A binder at this site faces a mixed chemical problem: it must cover nonpolar side chains, satisfy the backbone of a strand, and accommodate acidic and basic groups on the neighboring helices. The target is a pyridoxamine 5'-phosphate oxidase family protein from Actinomycetes, and its partner is a 92-residue minibinder. Nothing here has been measured; the structures and all effects on binding are a model's predictions.

Target sequence: MTQPRGLAELTRDESLRLLGSVPFGRIVFSHRALPAIRPVNHLVAGDQVIIRASLGAPVSSAVDGAGAVVAYQADQIDSASRLGWSVVVVGRARKVGSEMLAAGYREALRPWIDGDMDEVISISADLVTGFRMIPGTTGAGCLASPGEELPTA

Starting binder sequence: GRVVVRLKLRPIPDKKGKRGYAVIARLLEDGIVVQTKVIPFKPSEMVEKKFVKKSQRELKKFEKRAQRWFPGFKIRITDRDLRRLLRRFLAQ

Co-folded model of the target and the binder:
């Protein structure tokens, strides 16, 4: 008898820690009234996600002015085990206004795609949802070190 | 796990011709970055007294944030460490 895989909800703090632990994710935004998704490099600074986006890219236009509400997603899921986590941040994205701060973030971020001109955008982590994939309870759920089952950490 | 903060001091070219610098502080858990703080500096702040004062002030804020995840964590970067960081950077 097998029990299906499940999801365990993560706390906000655990979600942000996991989000920071990977170098890239996907920003989801509205472009000309249609959903758009772009892979970007990021870092987490405080309660903000900081990204680089190419100058002139649709995401840069979408966050002009007072900014825009976007979603940002990252995950780490092992294809073989199908275990891991996924985190979504929803919040307001704005261009980083301080040129020195933006330049520092740019230096801290390594671009995944070579580009000469980049915008630096901050996304406030207003809403954070995360989950971890939990193994099913097939016969493998009884696997432990010989002679004991205690240490789980 | 093992939790540490590492610093890197970098020049940061400004598009408007202003030259600046930044301390990039990274909080690592078991070798993986989980938080980043950028501390920008004007050229006038690249003197030992100002550099150390501003760095320690900003690192204390970073420490308080890190303590949300790692209670009791303390950054062990001294004023002497910061003076050494600045001197090595300026000697290049």
């Amino acid at each position: 008898m097998t029990q299906p895989r499940g999801l365990a909800e993560l706390t906000r703090d655990e979600s942000l820690r996991l989000l920071g632990s990977v170098p890239f994710g996907r920003i989801v935004f509205s472009h000309r009234a249609l959903p758009a998704i772009r892979p970007v490099n990021h870092l987490v600074a405080g309660d903000q996600v900081i990204i680089r986006a190419s100058l002139g890219a649709p995401v840069s236009s979408a966050v002009d002015g007072a900014g825009a509400v976007v979603a940002y997603q990252a995950d780490q899921i092992d294809s073989a085990s199908r275990l891991g986590w996924s985190v979504v941040v929803v919040g307001r994205a704005r261009k980083v206004g301080s040129e020195m701060l933006a330049a520092g973030y740019r230096e801290a971020l390594r671009p995944w795609i070579d580009g000469d001109m980049d915008e630096v955008i901050s996304i406030s982590a207003d809403l954070v949802t995360g989950f971890r994939m939990i193994p099913g309870t097939t016969g493998a759920g009884c696997l432990a070190s010989p002679g004991e089952e205690l240490p789980t950490a | 796990g093992r939790v540490v903060v590492r610093l890197k001091l970098r020049p940061i070219p400004d598009k408007k011709g202003k030259r600046g610098y930044a301390v990039i502080a990274r909080l690592l858990e078991d070798g993986i970055v989980v938080q980043t703080k950028v501390i920008p500096f004007k050229p006038s702040e690249m003197v030992e007294k100002k550099f150390v004062k501003k760095s320690q002030r900003e690192l204390k804020k970073f420490e308080k944030r890190a303590q949300r995840w790692f209670p009791g964590f303390k950054i062990r970067i001294t004023d002497r460490d910061l003076r050494r960081l600045l001197r090595r950077f300026l000697a290049q």

Every substitution is made in the binder. Each design is built on and compared with the baseline, the best sequence up to that point.

The first design is V38->E. In the starting binder, V38 lies on strand 3 and rests against target L101, G104 and Y105. The substitution is computed to be highly unfavorable. No reliable bound arrangement emerges, so the glutamate's contacts are unknown. Probably a carboxylate cannot repay the cost of shedding water against this largely nonpolar patch.

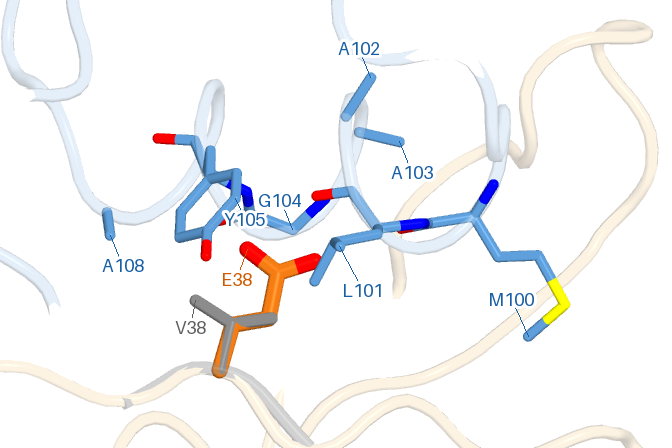
V38->E overlaid on the baseline pose, with the old side chain gray, the new one orange, and target residues including L101, G104 and Y105 blue. In every panel, a dashed line is a polar contact in that particular model; some don't hold up in repeat predictions, and the text doesn't count them.

On the same strand, V34->R replaces a valine that lies against target R17. Predicted affinity falls steeply, and the model cannot place the binder with confidence. Valine can pack along the hydrocarbon portion of an arginine, whereas another arginine likely brings both crowding and charge repulsion.

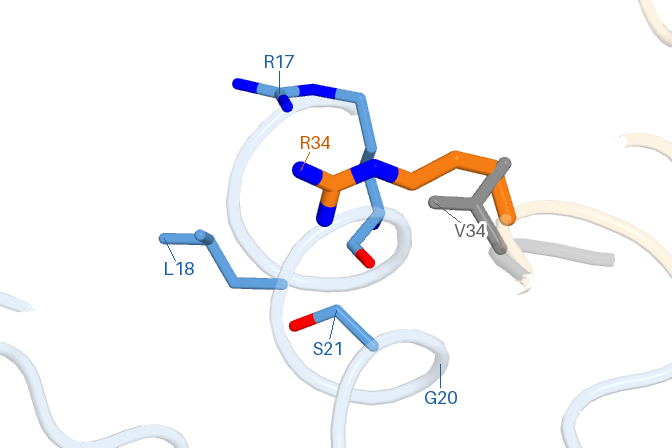
V34->R superimposed on the baseline pose, beside target R17, G20 and S21.

I32->V + P40->T alters strand 3 at I32, which touches target S21, and at P40, which touches target M100. The modelled interaction gets stronger, and this design becomes the baseline. V32 and T40 keep the same partners, so the contacts do not explain the gain. Threonine generally suits a strand better than proline does, but neither substitution can be credited alone.

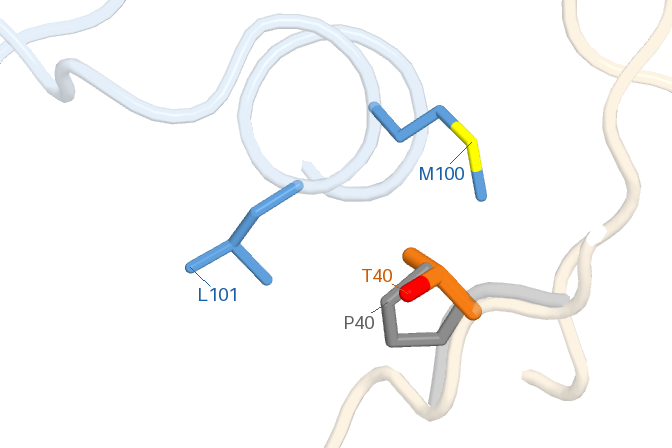
P40->T with target M100 and L101.

D14->L removes a loop aspartate that contacts target M100 and sits near the like charge of target E99. The change is predicted to destabilize the complex severely, leaving no dependable binding geometry. The contacts offer little explanation, since relieving repulsion and placing leucine beside methionine both look reasonable. The aspartate may help shape its own loop.

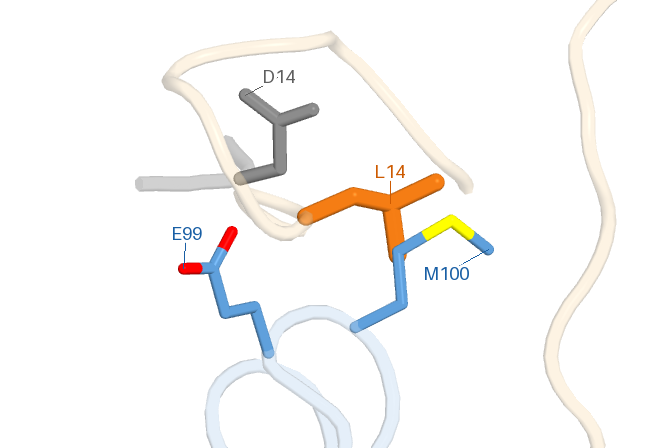
D14->L laid onto the baseline pose, near target E99 and M100.

In K15->Q + R68->M, the loop lysine being replaced leans on target E99, and the helix 1 arginine forms salt bridges with target D13 and D47. The pair is predicted to be very damaging, and the binder's placement becomes uncertain. Both substitutions withdraw positive charge from beside acidic target residues, a plausible cause, although their shares cannot be separated.

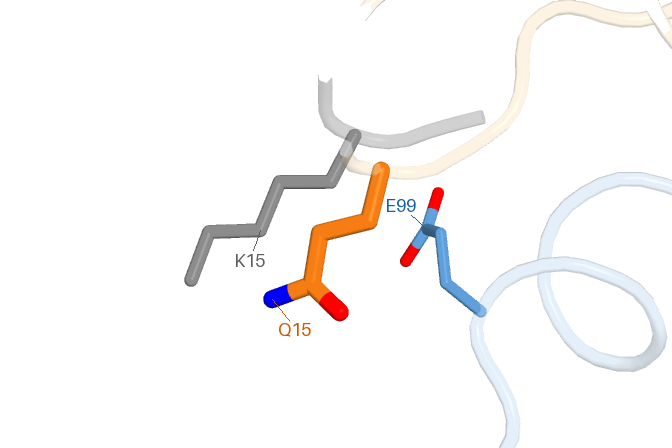
K15->Q with target E99.

P11->E + E29->D changes a strand 1 proline that grazes target E107 and a strand 2 glutamate that forms a salt bridge with target R17. The modelled interaction gets much weaker, with no trustworthy structure to inspect. Aspartate, shorter by a methylene group, may fail to reach R17, or the new glutamate may be repelled by E107. This design alone cannot distinguish the two.

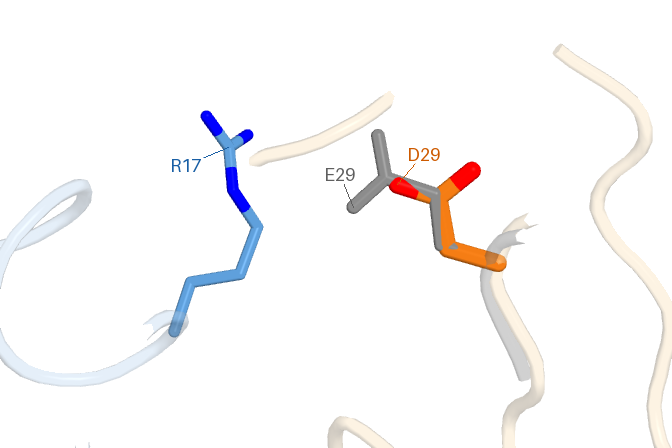
E29->D overlaid on the baseline pose, with target R17.

V47->T + R65->I combines a loop position that has no lasting target contact with a helix 1 arginine that covers target G46 and pairs with the charge of target D47. Predicted affinity rises, and both substitutions are carried forward. I65 gives up the salt bridge but stays against G46, binder Q35 gains packing on that glycine, and T47 still makes no steady contact. A compact nonpolar group may suit the exposed backbone of a glycine, though an indirect contribution from T47 remains possible.

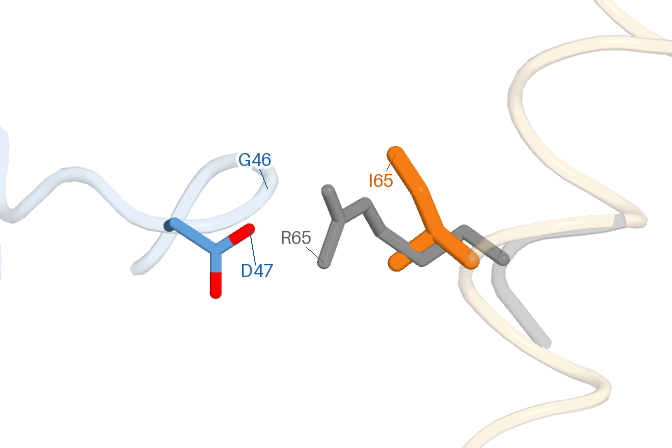
R65->I with target G46 and D47.

I12->S + I24->W shrinks one isoleucine and enlarges another. I12, on strand 1, meets target M100 and A103, while I24, on strand 2, meets target E107 and A108. The combination is computed to be strongly unfavorable and yields no credible docking. Serine probably sacrifices nonpolar contact, and tryptophan may be too large to fit against the target helix. Either or both could be responsible.

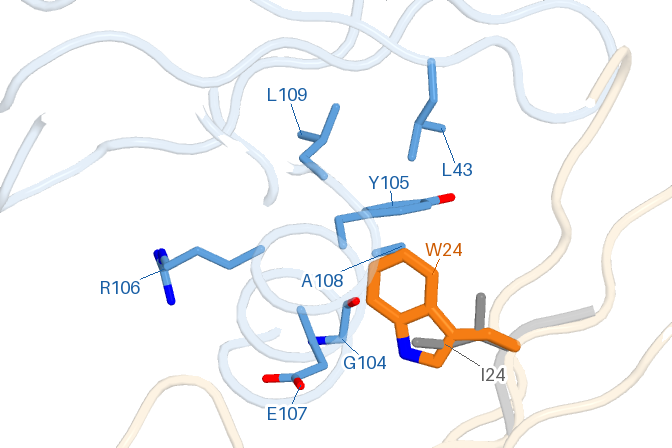
I24->W superimposed on the baseline pose, with target residues including L43, E107 and A108.

W69->S removes a helix 1 indole that lies across target D13, L16 and R17. The substitution is predicted to stabilize the complex and joins the baseline. S69 only brushes D13 and R17, so the gain comes with less contact at this position. One interpretation is that the ring crowds these charged residues or screens them from water, a cost that a small polar side chain avoids.

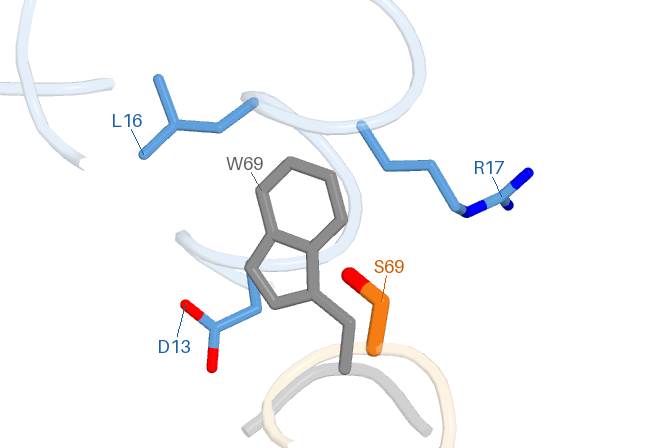
W69->S with target D13, L16 and R17.

Q35->W replaces a strand 3 glutamine that sits against target V44 and G46 and hydrogen-bonds to the G46 backbone. Predicted affinity falls, so glutamine stays. The tryptophan still touches V44 and G46 and also reaches target L16 and R17, but the hydrogen bond is gone. The added packing apparently fails to compensate, and as at binder position 69, an indole near L16 and R17 may itself be a burden.

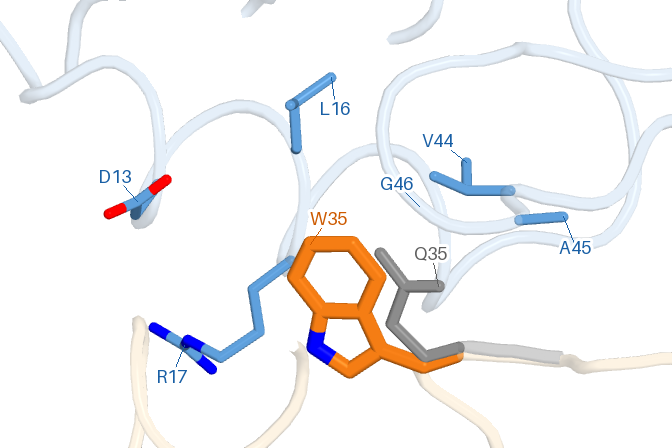
Q35->W among target L16, R17, V44 and G46.

P11->E now appears alone, again replacing the proline that lightly touches target E107. It is predicted to be tolerated, with essentially no change, and the baseline keeps its proline. E11 makes no persistent contact with the target. This points to E29->D as the likelier cause of the earlier paired loss, with the caveat that the baseline has since changed.

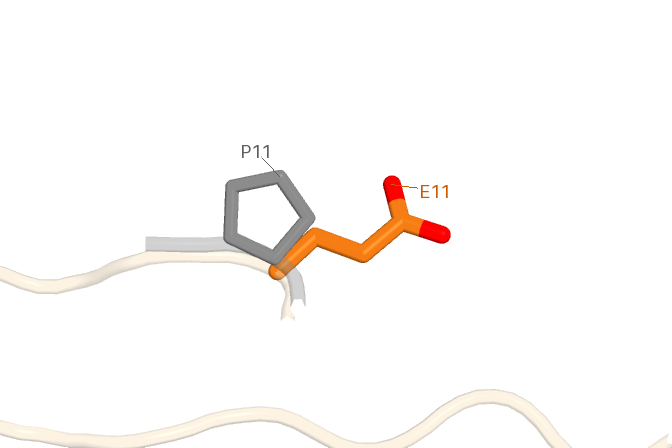
P11->E, with no target residue near enough to be drawn.

V38->W + S69->Y introduces aromatic rings in place of the valine against target L101, G104 and Y105 and the serine that skims target D13 and R17. The design is predicted to destabilize the complex greatly, and no convincing bound structure results. Target G104 has no side chain and allows a close approach, which tryptophan could obstruct. Tyrosine also restores bulk at binder position 69, so the loss cannot be assigned to either ring.

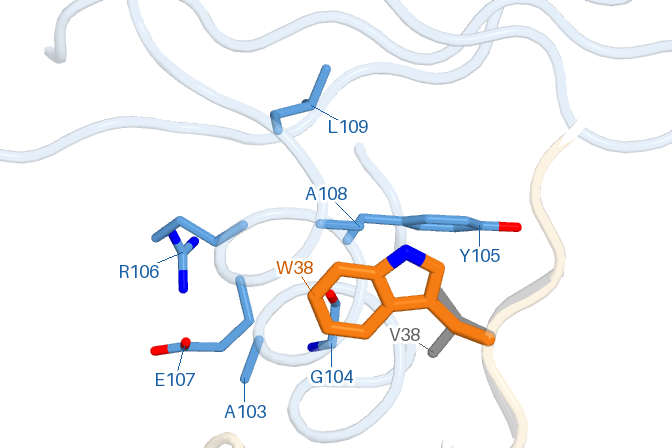
V38->W laid onto the baseline pose, with target residues including G104, Y105 and A108.

V33->P + F41->L involves strand 3 residues with only glancing contacts, V33 with target G20 and S21, and F41 with target M100. Predicted affinity stays about level, and neither substitution is retained. The new side chains make the same faint contacts, suggesting that these positions contribute little directly. Even proline, often disruptive in a strand, seems to be accommodated in this pair.

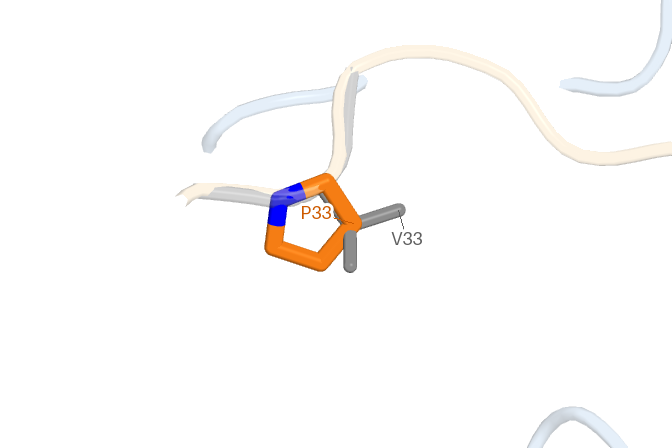
V33->P, with no target residue within drawing distance.

K16->P changes a loop lysine that has no regular partner on the target. The substitution is computed to be neutral, and the baseline stands. P16 likewise has no lasting contact, although binder D14 picks up packing against target M100. The loop may adjust a little without any net benefit.

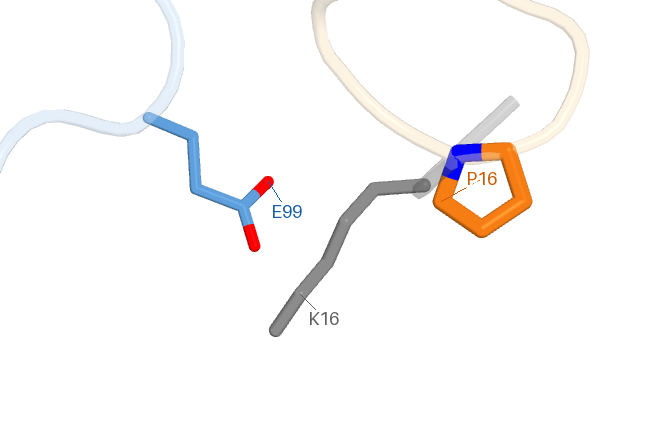
K16->P with target E99.

I12->W + R68->K enlarges the isoleucine now resting on target A103 and shortens the arginine that bridges to target D13 and D47, close to the positive charge of target R12. The modelled interaction gets far weaker, and the new contacts cannot be assigned. Tryptophan may collide with the target helix, while lysine keeps the charge but lacks arginine's reach and broad hydrogen-bonding group. Neither effect is isolated.

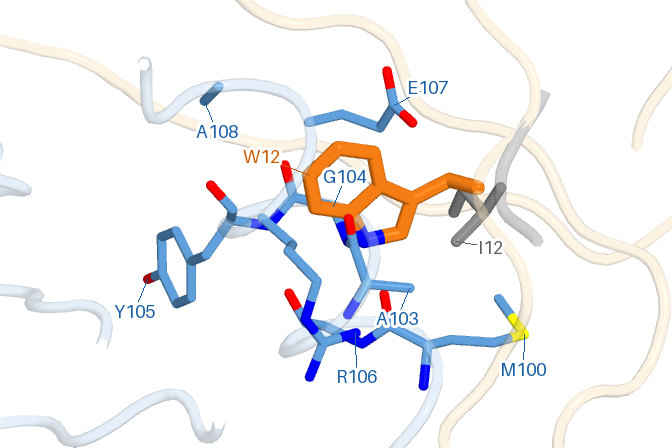
I12->W overlaid on the baseline pose, with target residues including M100, A103 and G104.

The best design overall therefore carries I32->V + P40->T + V47->T + R65->I + W69->S. Its predicted affinity is far above that of the starting binder, and its interface is modelled with confidence.

Final binder sequence: GRVVVRLKLRPIPDKKGKRGYAVIARLLEDGVVVQTKVITFKPSEMTEKKFVKKSQRELKKFEKIAQRSFPGFKIRITDRDLRRLLRRFLAQ

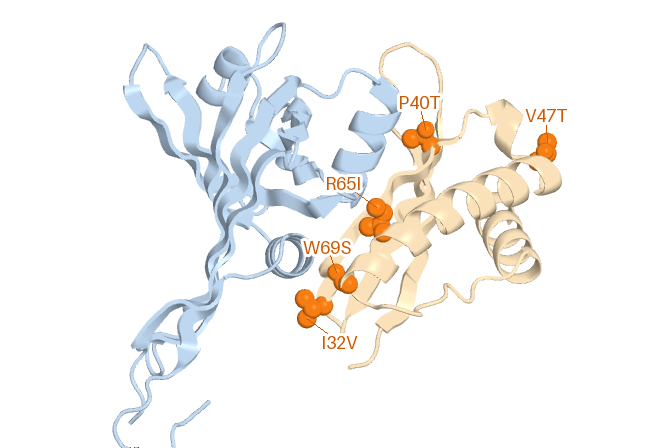
The whole final complex, with the target pale blue, the binder pale orange, and side chains that differ from the start as orange spheres.

For this target, the predictions favor an interface built around binder strand 3 and lined with modestly sized side chains. Binder T36 pairs backbone to backbone with target V44 and rests on target L43, while glutamine at binder position 35 supplies a hydrogen bond to target G46. Valine suits binder position 34, against target R17 and S21, and position 38, against target L101, G104 and Y105. Around them, binder I12 and I24 cover the target helix at A103, E107 and A108, and binder V32, T40 and I65 meet target S21, M100 and G46, respectively. The evidence for these surrounding positions comes only from paired substitutions.

The favored designs also keep long, complementary charged side chains, with binder E29 opposite target R17 and binder R68 opposite target D13 and D47, though neither is varied alone. They retain the binder's loop aspartate D14 and prefer serine to tryptophan at position 69. The predictions argue against glutamate at binder position 38, arginine at 34 and tryptophan at 35, and more tentatively against large rings at 12, 24 and 38 or shortened salt-bridge partners. At this site, close fit and well-placed polar groups are expected to matter more than added bulk.